Nanobody substitutions against a bacterial DUF4440 domain-containing protein

The site on this bacterial DUF4440 domain-containing protein posed a mixed chemical problem. Nonpolar side chains from its strands and loops lay beside a helix bearing both acidic and basic groups, so a binder had to cover greasy surface while offering partners to the polar atoms it took out of water. All structures and binding changes described here were computed by a model that judged predicted interfaces, and none was measured.

Target sequence: MEISIQTQEIESLEKQLIEAIKKSDIPFLESVIHEDLRFIAPNGLIVTKEMDLDSHKNKTMLVESIVSKLEEIQIINDTAIVLIVYDTKGTMLGNPIEGRFRYLRVWKQFSNGYQIIAGSCIKIES

Starting nanobody (VHH) sequence: QVQLQESGGGLVQAGGSLRLSCAASGSSLKGVLVGWYRQAPGKQREFVAISYRESTEYAGSVKGRFTISRDNAKNTVYLQMNSLEPEDTAVYYCNVRGPFGSYWGQGTQVTVSA

Modelled complex:
């Protein structure tokens, strides 16, 4: 298990993550986000697991569509670094979000599966 | 569209107290990072207080005198300001911060006379 992270597994998790974000699938999000997550949002806000889950639980972030383009997956031992672009439509605090965002996401293998331990997101060309 | 409306400002003597309110509409503040900032004439807007769930943080100059609180049922954030000093004179702004931007109210004037 520790010696063979498969790119295909990470690709599958990334697809499931997109659906979970769109559906606000709290059980899935809780299972794949590490308790100590630090995520840098496009405006520089450091988002924790609790903050991310709250945005879904309280419906302050609603994602209607994501069209994704996977740019890169790099496996480094028990870690996978993902670069992926989302074309996103939705709302945040009642305001439209529409834009193209590049995510850097770090998955780490644990004994019972993979979890996201760090990441960042920037808005790119609009 | 989230909209924020501050109220409760006014003229008060040094040593007095005021309670500011910020009513939100268009979105819930539950589980959202909210705060208060202020701007004196000719100065940059500065941080006063911020709240997320049970967590609060204050600027050093107001710590111990100001208290941020919220009532999620009324979708409202408060700033209780005690032991006011002339240096607290400013327009006070309510702020909601999300990953994609910040949203501000129109501000309420607080004037503290000697």
């Amino acid at each position: 298990m520790e010696i063979s992270i498969q790119t295909q597994e990470i690709e599958s998790l990334e697809k499931q993550l997109i659906e979970a974000i769109k559906k606000s699938d709290i059980p899935f999000l809780e299972s794949v986000i590490h308790e100590d997550l630090r995520f840098i949002a496009p405006n520089g806000l450091i988002v924790t697991k609790e903050m991310d889950l709250d945005s879904h639980k309280n419906k302050t972030m609603l994602v209607e569509s994501i069209v994704s383009k996977l740019e890169e997956i790099q496996i480094i031992n028990d870690t996978a670094i993902v670069l992926i672009v989302y074309d996103t439509k939705g709302t945040m605090l009642g305001n439209p979000i529409e834009g193209r965002f590049r995510y850097l996401r770090v998955w780490k293998q644990f004994s019972n599966g993979y979890q996201i331990i760090a990441g960042s997101c920037i808005k790119i060309e609009s | 569209q989230v909209q924020l409306q501050e109220s409760g400002g006014g003229l008060v003597q040094a040593g007095g107290s005021l309670r500011l309110s910020c009513a939100a509409s268009g979105s819930s503040l539950k589980g959202v990072l909210v705060g208060w900032y202020r701007q004196a004439p000719g100065k940059q807007r500065e941080f006063v207080a911020i709240s997320y769930r049970e967590s609060t943080e204050y600027a050093g100059s107001v710590k111990g005198r100001f208290t941020i609180s919220r009532d999620n049922a009324k979708n409202t954030v408060y700033l209780q300001m005690n032991s006011l000093e002339p240096e607290d004179t400013a327009v006070y702004y309510c702020n909601v911060r999300g990953p994609f931007g910040s949203y501000w109210g129109q501000g309420t004037q607080v004037t503290v006379s000697a």

Residues were numbered sequentially along each chain, not by an antibody scheme. In the starting model, the binder's N-terminus, CDR1 and CDR3 gathered around target loop residue L93. CDR2 met the target helix at E50, M51 and D54, while CDR3 also reached target P42, N43, L45, M92, I97 and F101. Each candidate was made from and compared with the working design, meaning the best sequence up to that point.

L33I, in the binder's CDR1, left predicted binding about the same. Leucine had only grazed target L45 and M51, whereas isoleucine rested against L45. Moving the branch point of a similarly sized nonpolar side chain apparently mattered little here, and the substitution was not kept.

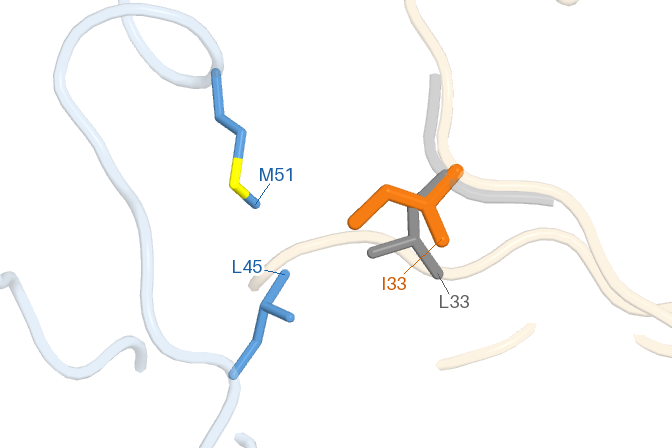
L33I beside target L45 and M51, with the old side chain in gray, the new one in orange and target residues in blue. These views use one predicted model apiece and draw its polar contacts as dashes; the text goes by what most predictions agree on, which may be fewer bonds.

R97Q, in CDR3, weakened predicted binding and was set aside. Arginine had lain against target L45, probably using the hydrocarbon part of its long side chain, while the shorter glutamine scarcely reached L45 or N43. Binder P99 gained contact with target V47, but binder K30 stopped packing against target N58.

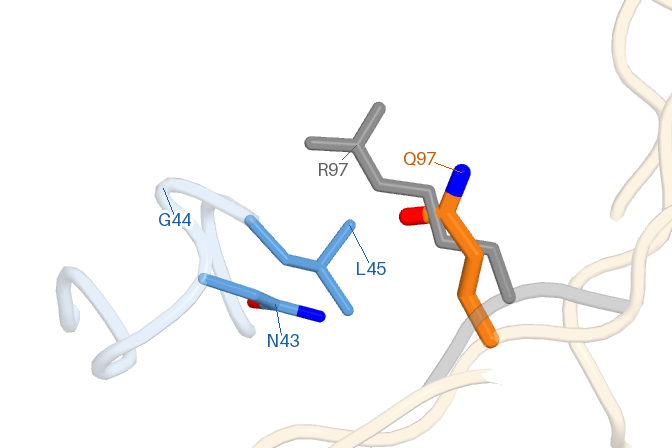
R97Q shown with target N43, G44 and L45.

With K30R+R53Y+F100I, predicted binding was much weaker. Binder K30 had contacted target N58, binder R53 had formed salt bridges with target E50 and D54, and binder F100 had sat against target P42, I97 and F101. The model could not place the new candidate reliably, so its contacts were unknown. Losing the charge pairing or the phenyl ring could have hurt, but no single substitution could be blamed, and none was retained.

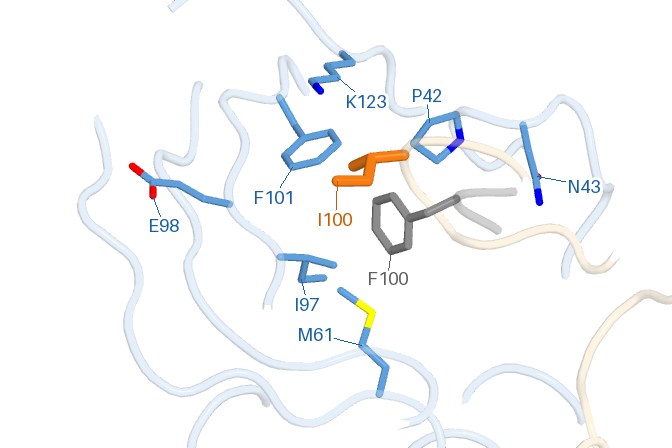
The F100I position among target P42, N43, M61, I97 and F101.

G26L, in CDR1, gave weaker predicted binding and was dropped. Glycine had made only marginal contact with target L93 and G94. Leucine packed against L93, but binder V2 and S27 lost their own packing there, and V2 also lost its backbone hydrogen bond to L93. The added side chain seemed to displace its neighbors, a cost that a new contact between binder P99 and target V47 did not offset.

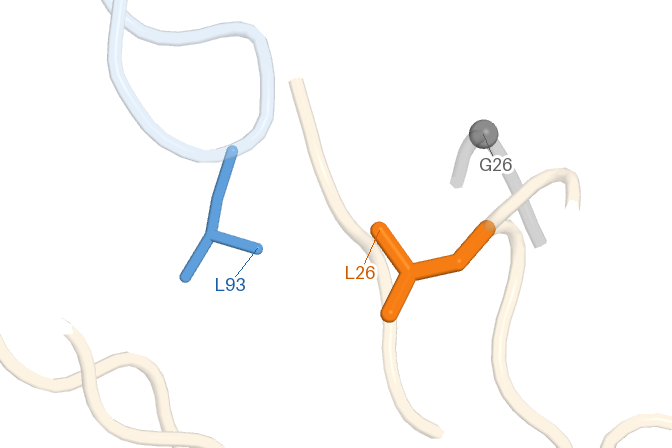
G26L next to target L93, with the old binder overlaid on the new pose.

G26N+G31F+G98T made no clear difference to predicted binding. In CDR1, N26 found no lasting partner, while F31 lay against target D54 and N58, which glycine had hardly reached. In CDR3, T98 kept the backbone hydrogen bond to target N43 and added packing against M92 and L93, and binder P99 picked up target L45. However, binder Q1 lost its hydrogen bond to target G94, and binder K30 and V32 lost packing against target N58 and T60, respectively. Gains and losses may have cancelled, and the starting sequence remained the working design.

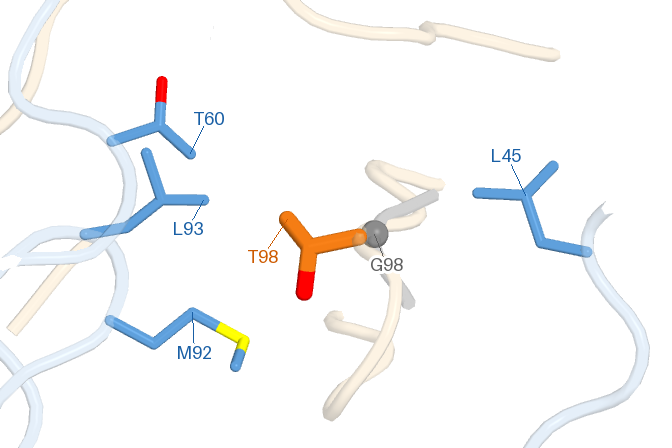
G98T with target L45, T60, M92 and L93.

Y52H, in CDR2, made predicted binding far weaker and was rejected. Tyrosine had packed against target E50 and M51 and hydrogen bonded to their backbone and to D54. No dependable pose emerged for the histidine version. Although also aromatic and polar, histidine is shorter and probably could not span the same partners.

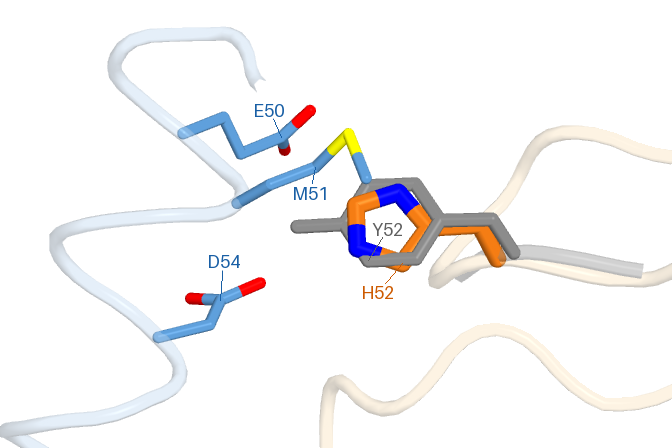
Y52H beside target E50, M51 and D54.

K30I+R97Q+G98A strengthened predicted binding, and all three substitutions entered the working design. Binder I30 kept the backbone hydrogen bond to target N58 without lysine's packing, and binder Q97 lay against target L45 as arginine had. Binder A98 preserved the backbone hydrogen bond to target N43 while its methyl group reached M92 and L93. Binder P99 and F100 also gained contacts with target V47 and C121, respectively. Alanine was a plausible contributor, since it can fill a small nonpolar gap and restrain a loop, and R97Q alone had been unfavorable. No candidate isolated G98A, however, so the credit belonged to the combination.

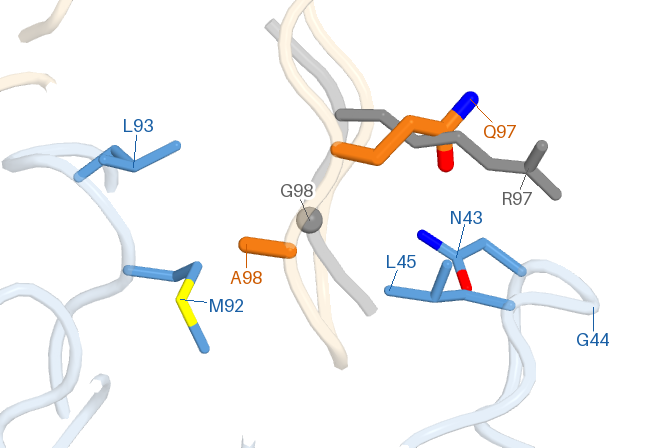
G98A and R97Q with target N43, G44, L45, M92 and L93.

Predicted binding became much weaker with Y52L, so tyrosine stayed. Leucine still touched target M51 but gave up the packing against E50 and the hydrogen bonds to the helix. Farther away, binder F100 lost contact with target M61 and C121, although binder I30 gained packing against target N58. Nonpolar bulk alone appeared to be a poor replacement for a ring tipped with a hydroxyl.

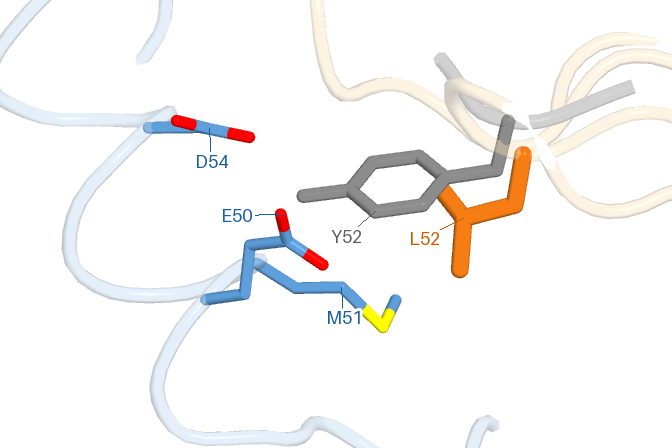
Y52L facing target E50, M51 and D54.

R53V, in CDR2, led to weaker predicted binding and was not adopted. Arginine had packed against target E50 and paired with the carboxylates of E50 and D54, both of which the short, neutral valine only brushed. The salt bridges seemed to be worth more than any relief from removing a positive charge near target K57.

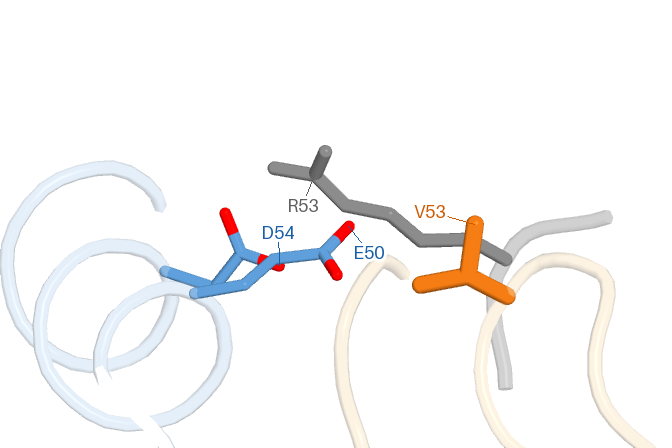
R53V shown with target E50 and D54.

After S102D, in CDR3, predicted binding was essentially unchanged. Serine and aspartate alike made only glancing contact with target N43, which suggested that the new charge had little to interact with. The working design kept serine.

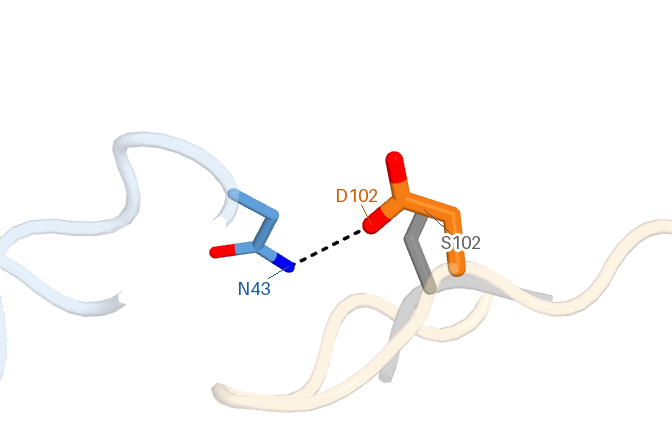
S102D near target N43.

S27Y+G31N+Y52W produced far weaker predicted binding and was discarded. Beforehand, binder S27 had rested on target L93, binder G31 had skimmed target D54 and N58, and binder Y52 had hydrogen bonded to the helix. The new complex was too uncertain for its contacts to be read. Tryptophan is larger than tyrosine and lacks its hydroxyl, so a poor fit would have agreed with the earlier replacements at 52, but the CDR1 substitutions could also have contributed.

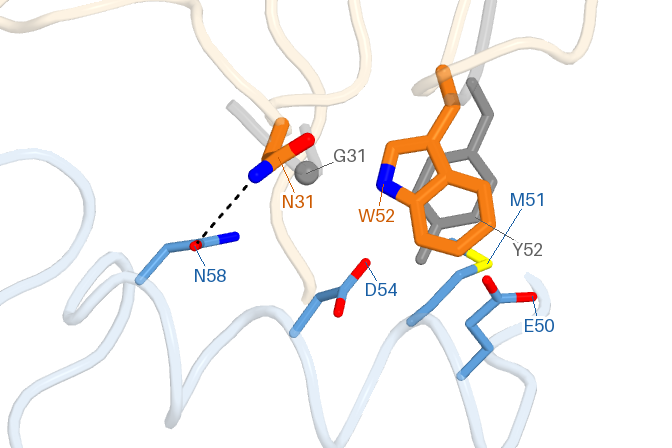
Y52W and G31N with target E50, M51, D54 and N58.

S28T, in CDR1, made predicted binding stronger and was carried forward. Serine had lightly touched target T60 and L93, and threonine did the same while also brushing N58. Nearby, binder I30 gained packing against target N58. The branched side chain may have helped position the loop, but these small contact changes did not fully explain the gain.

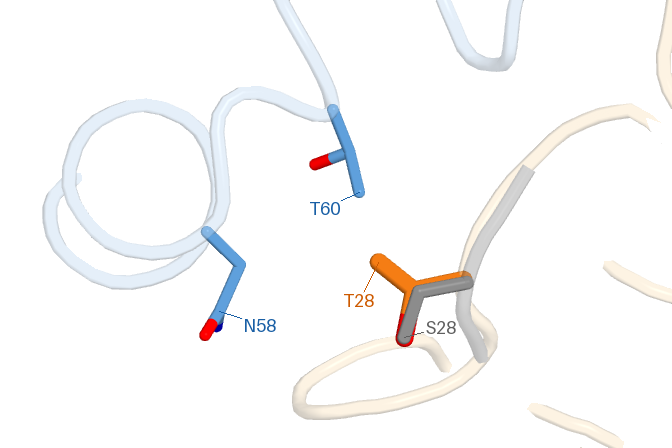
S28T beside target N58 and T60.

With P99F, in CDR3, predicted binding was stronger, and phenylalanine joined the working design. Proline had lain against target L45, V47 and M92. The phenyl ring reached a different group, target F39, A41, P42, Y103 and C121. Binder Q97 also picked up packing against target L45, while binder F100 lost contact with target P42. The ring's largely nonpolar, partly aromatic surroundings probably formed a pocket that proline had been too short to fill.

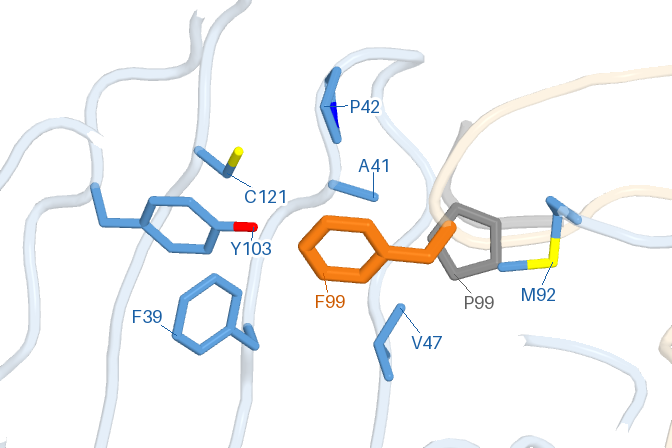
P99F among target F39, A41, P42, V47, M92, Y103 and C121.

A98Y resulted in weaker predicted binding, and alanine was retained. Tyrosine made the same backbone hydrogen bond to target N43 and packed against the same M92 and L93, so its extra size brought no new partners. Binder F99 gained a backbone hydrogen bond to target N43 and contacts with L45 and V47, and binder R53 was no longer close to target K57. Yet binder I30 and Q97 lost packing against target N58 and L45, respectively. The large ring may have shifted an interface that already fitted around a methyl group.

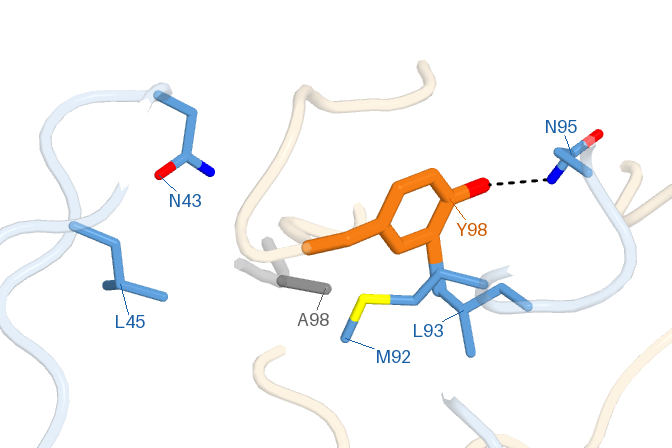
A98Y with target N43, L45, M92, L93 and N95.

For L33W+Y52S+F100Y, predicted binding was much weaker, leaving the working design unchanged. Binder W33 spread across target L45, I46, V47 and M51, and binder Y100 kept phenylalanine's packing while adding a hydrogen bond to target Y103. Binder E54 also formed a hydrogen bond with target T48. In contrast, binder S52 retained only packing against target M51, and binder I30 and G101 lost their backbone hydrogen bonds to target N58 and N43, respectively. Removing Y52 was the likeliest cause, given the other results at that position, although the substitutions were not separated.

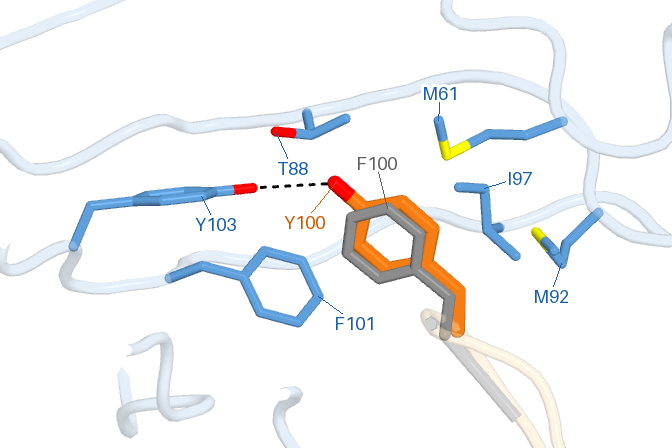
F100Y among target M61, T88, M92, I97, F101 and Y103.

G101R, in CDR3, sharply weakened predicted binding and was not kept. Arginine preserved glycine's backbone hydrogen bond to target N43 but added no contact of its own. Binder F99 left target F39, P42 and Y103, instead touching L45 and V47 and forming a backbone hydrogen bond with N43. Glycine allows backbone shapes that other residues resist, and it may have let the loop seat F99 in its pocket.

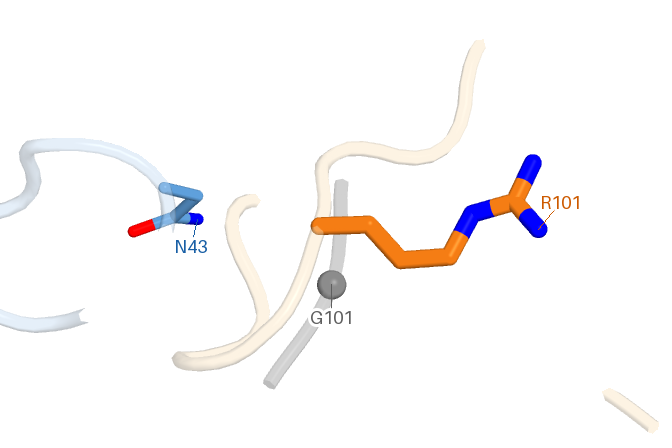
G101R next to target N43.

The best design overall carried S28T+K30I+R97Q+G98A+P99F. Its predicted binding was far stronger than that of the starting nanobody, and its interface was modelled with confidence.

Final sequence: QVQLQESGGGLVQAGGSLRLSCAASGSTLIGVLVGWYRQAPGKQREFVAISYRESTEYAGSVKGRFTISRDNAKNTVYLQMNSLEPEDTAVYYCNVQAFFGSYWGQGTQVTVSA

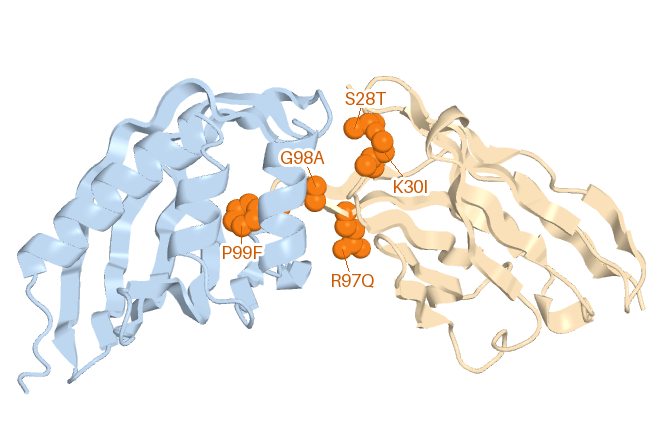
The whole final complex, with the target in pale blue, the binder in pale orange and side chains that differ from the start as orange spheres.

At the target helix, the predictions favored tyrosine at binder position 52, for combined packing and hydrogen bonding, and arginine at 53, to pair with target E50 and D54. On the nonpolar surface they favored a CDR3 with small alanine at 98, phenylalanines at 99 and 100, and glycine at 101, with the backbone hydrogen bonded to target N43. Binder Q1, V2, S27, V32 and Y103 held the target loop around L93. Threonine was preferred to serine at binder position 28, whereas I30 and Q97 were supported only as part of a combination.

The predictions argued most firmly against replacing binder Y52 or putting arginine at 101. They also disfavored trading the charge at 53 for valine, and adding bulk with leucine at 26 or tyrosine at 98. A larger side chain appeared to help most where it reached unfilled nonpolar surface, as at 99, while the hydrogen bonds to the helix and the packing around target L93 stayed intact.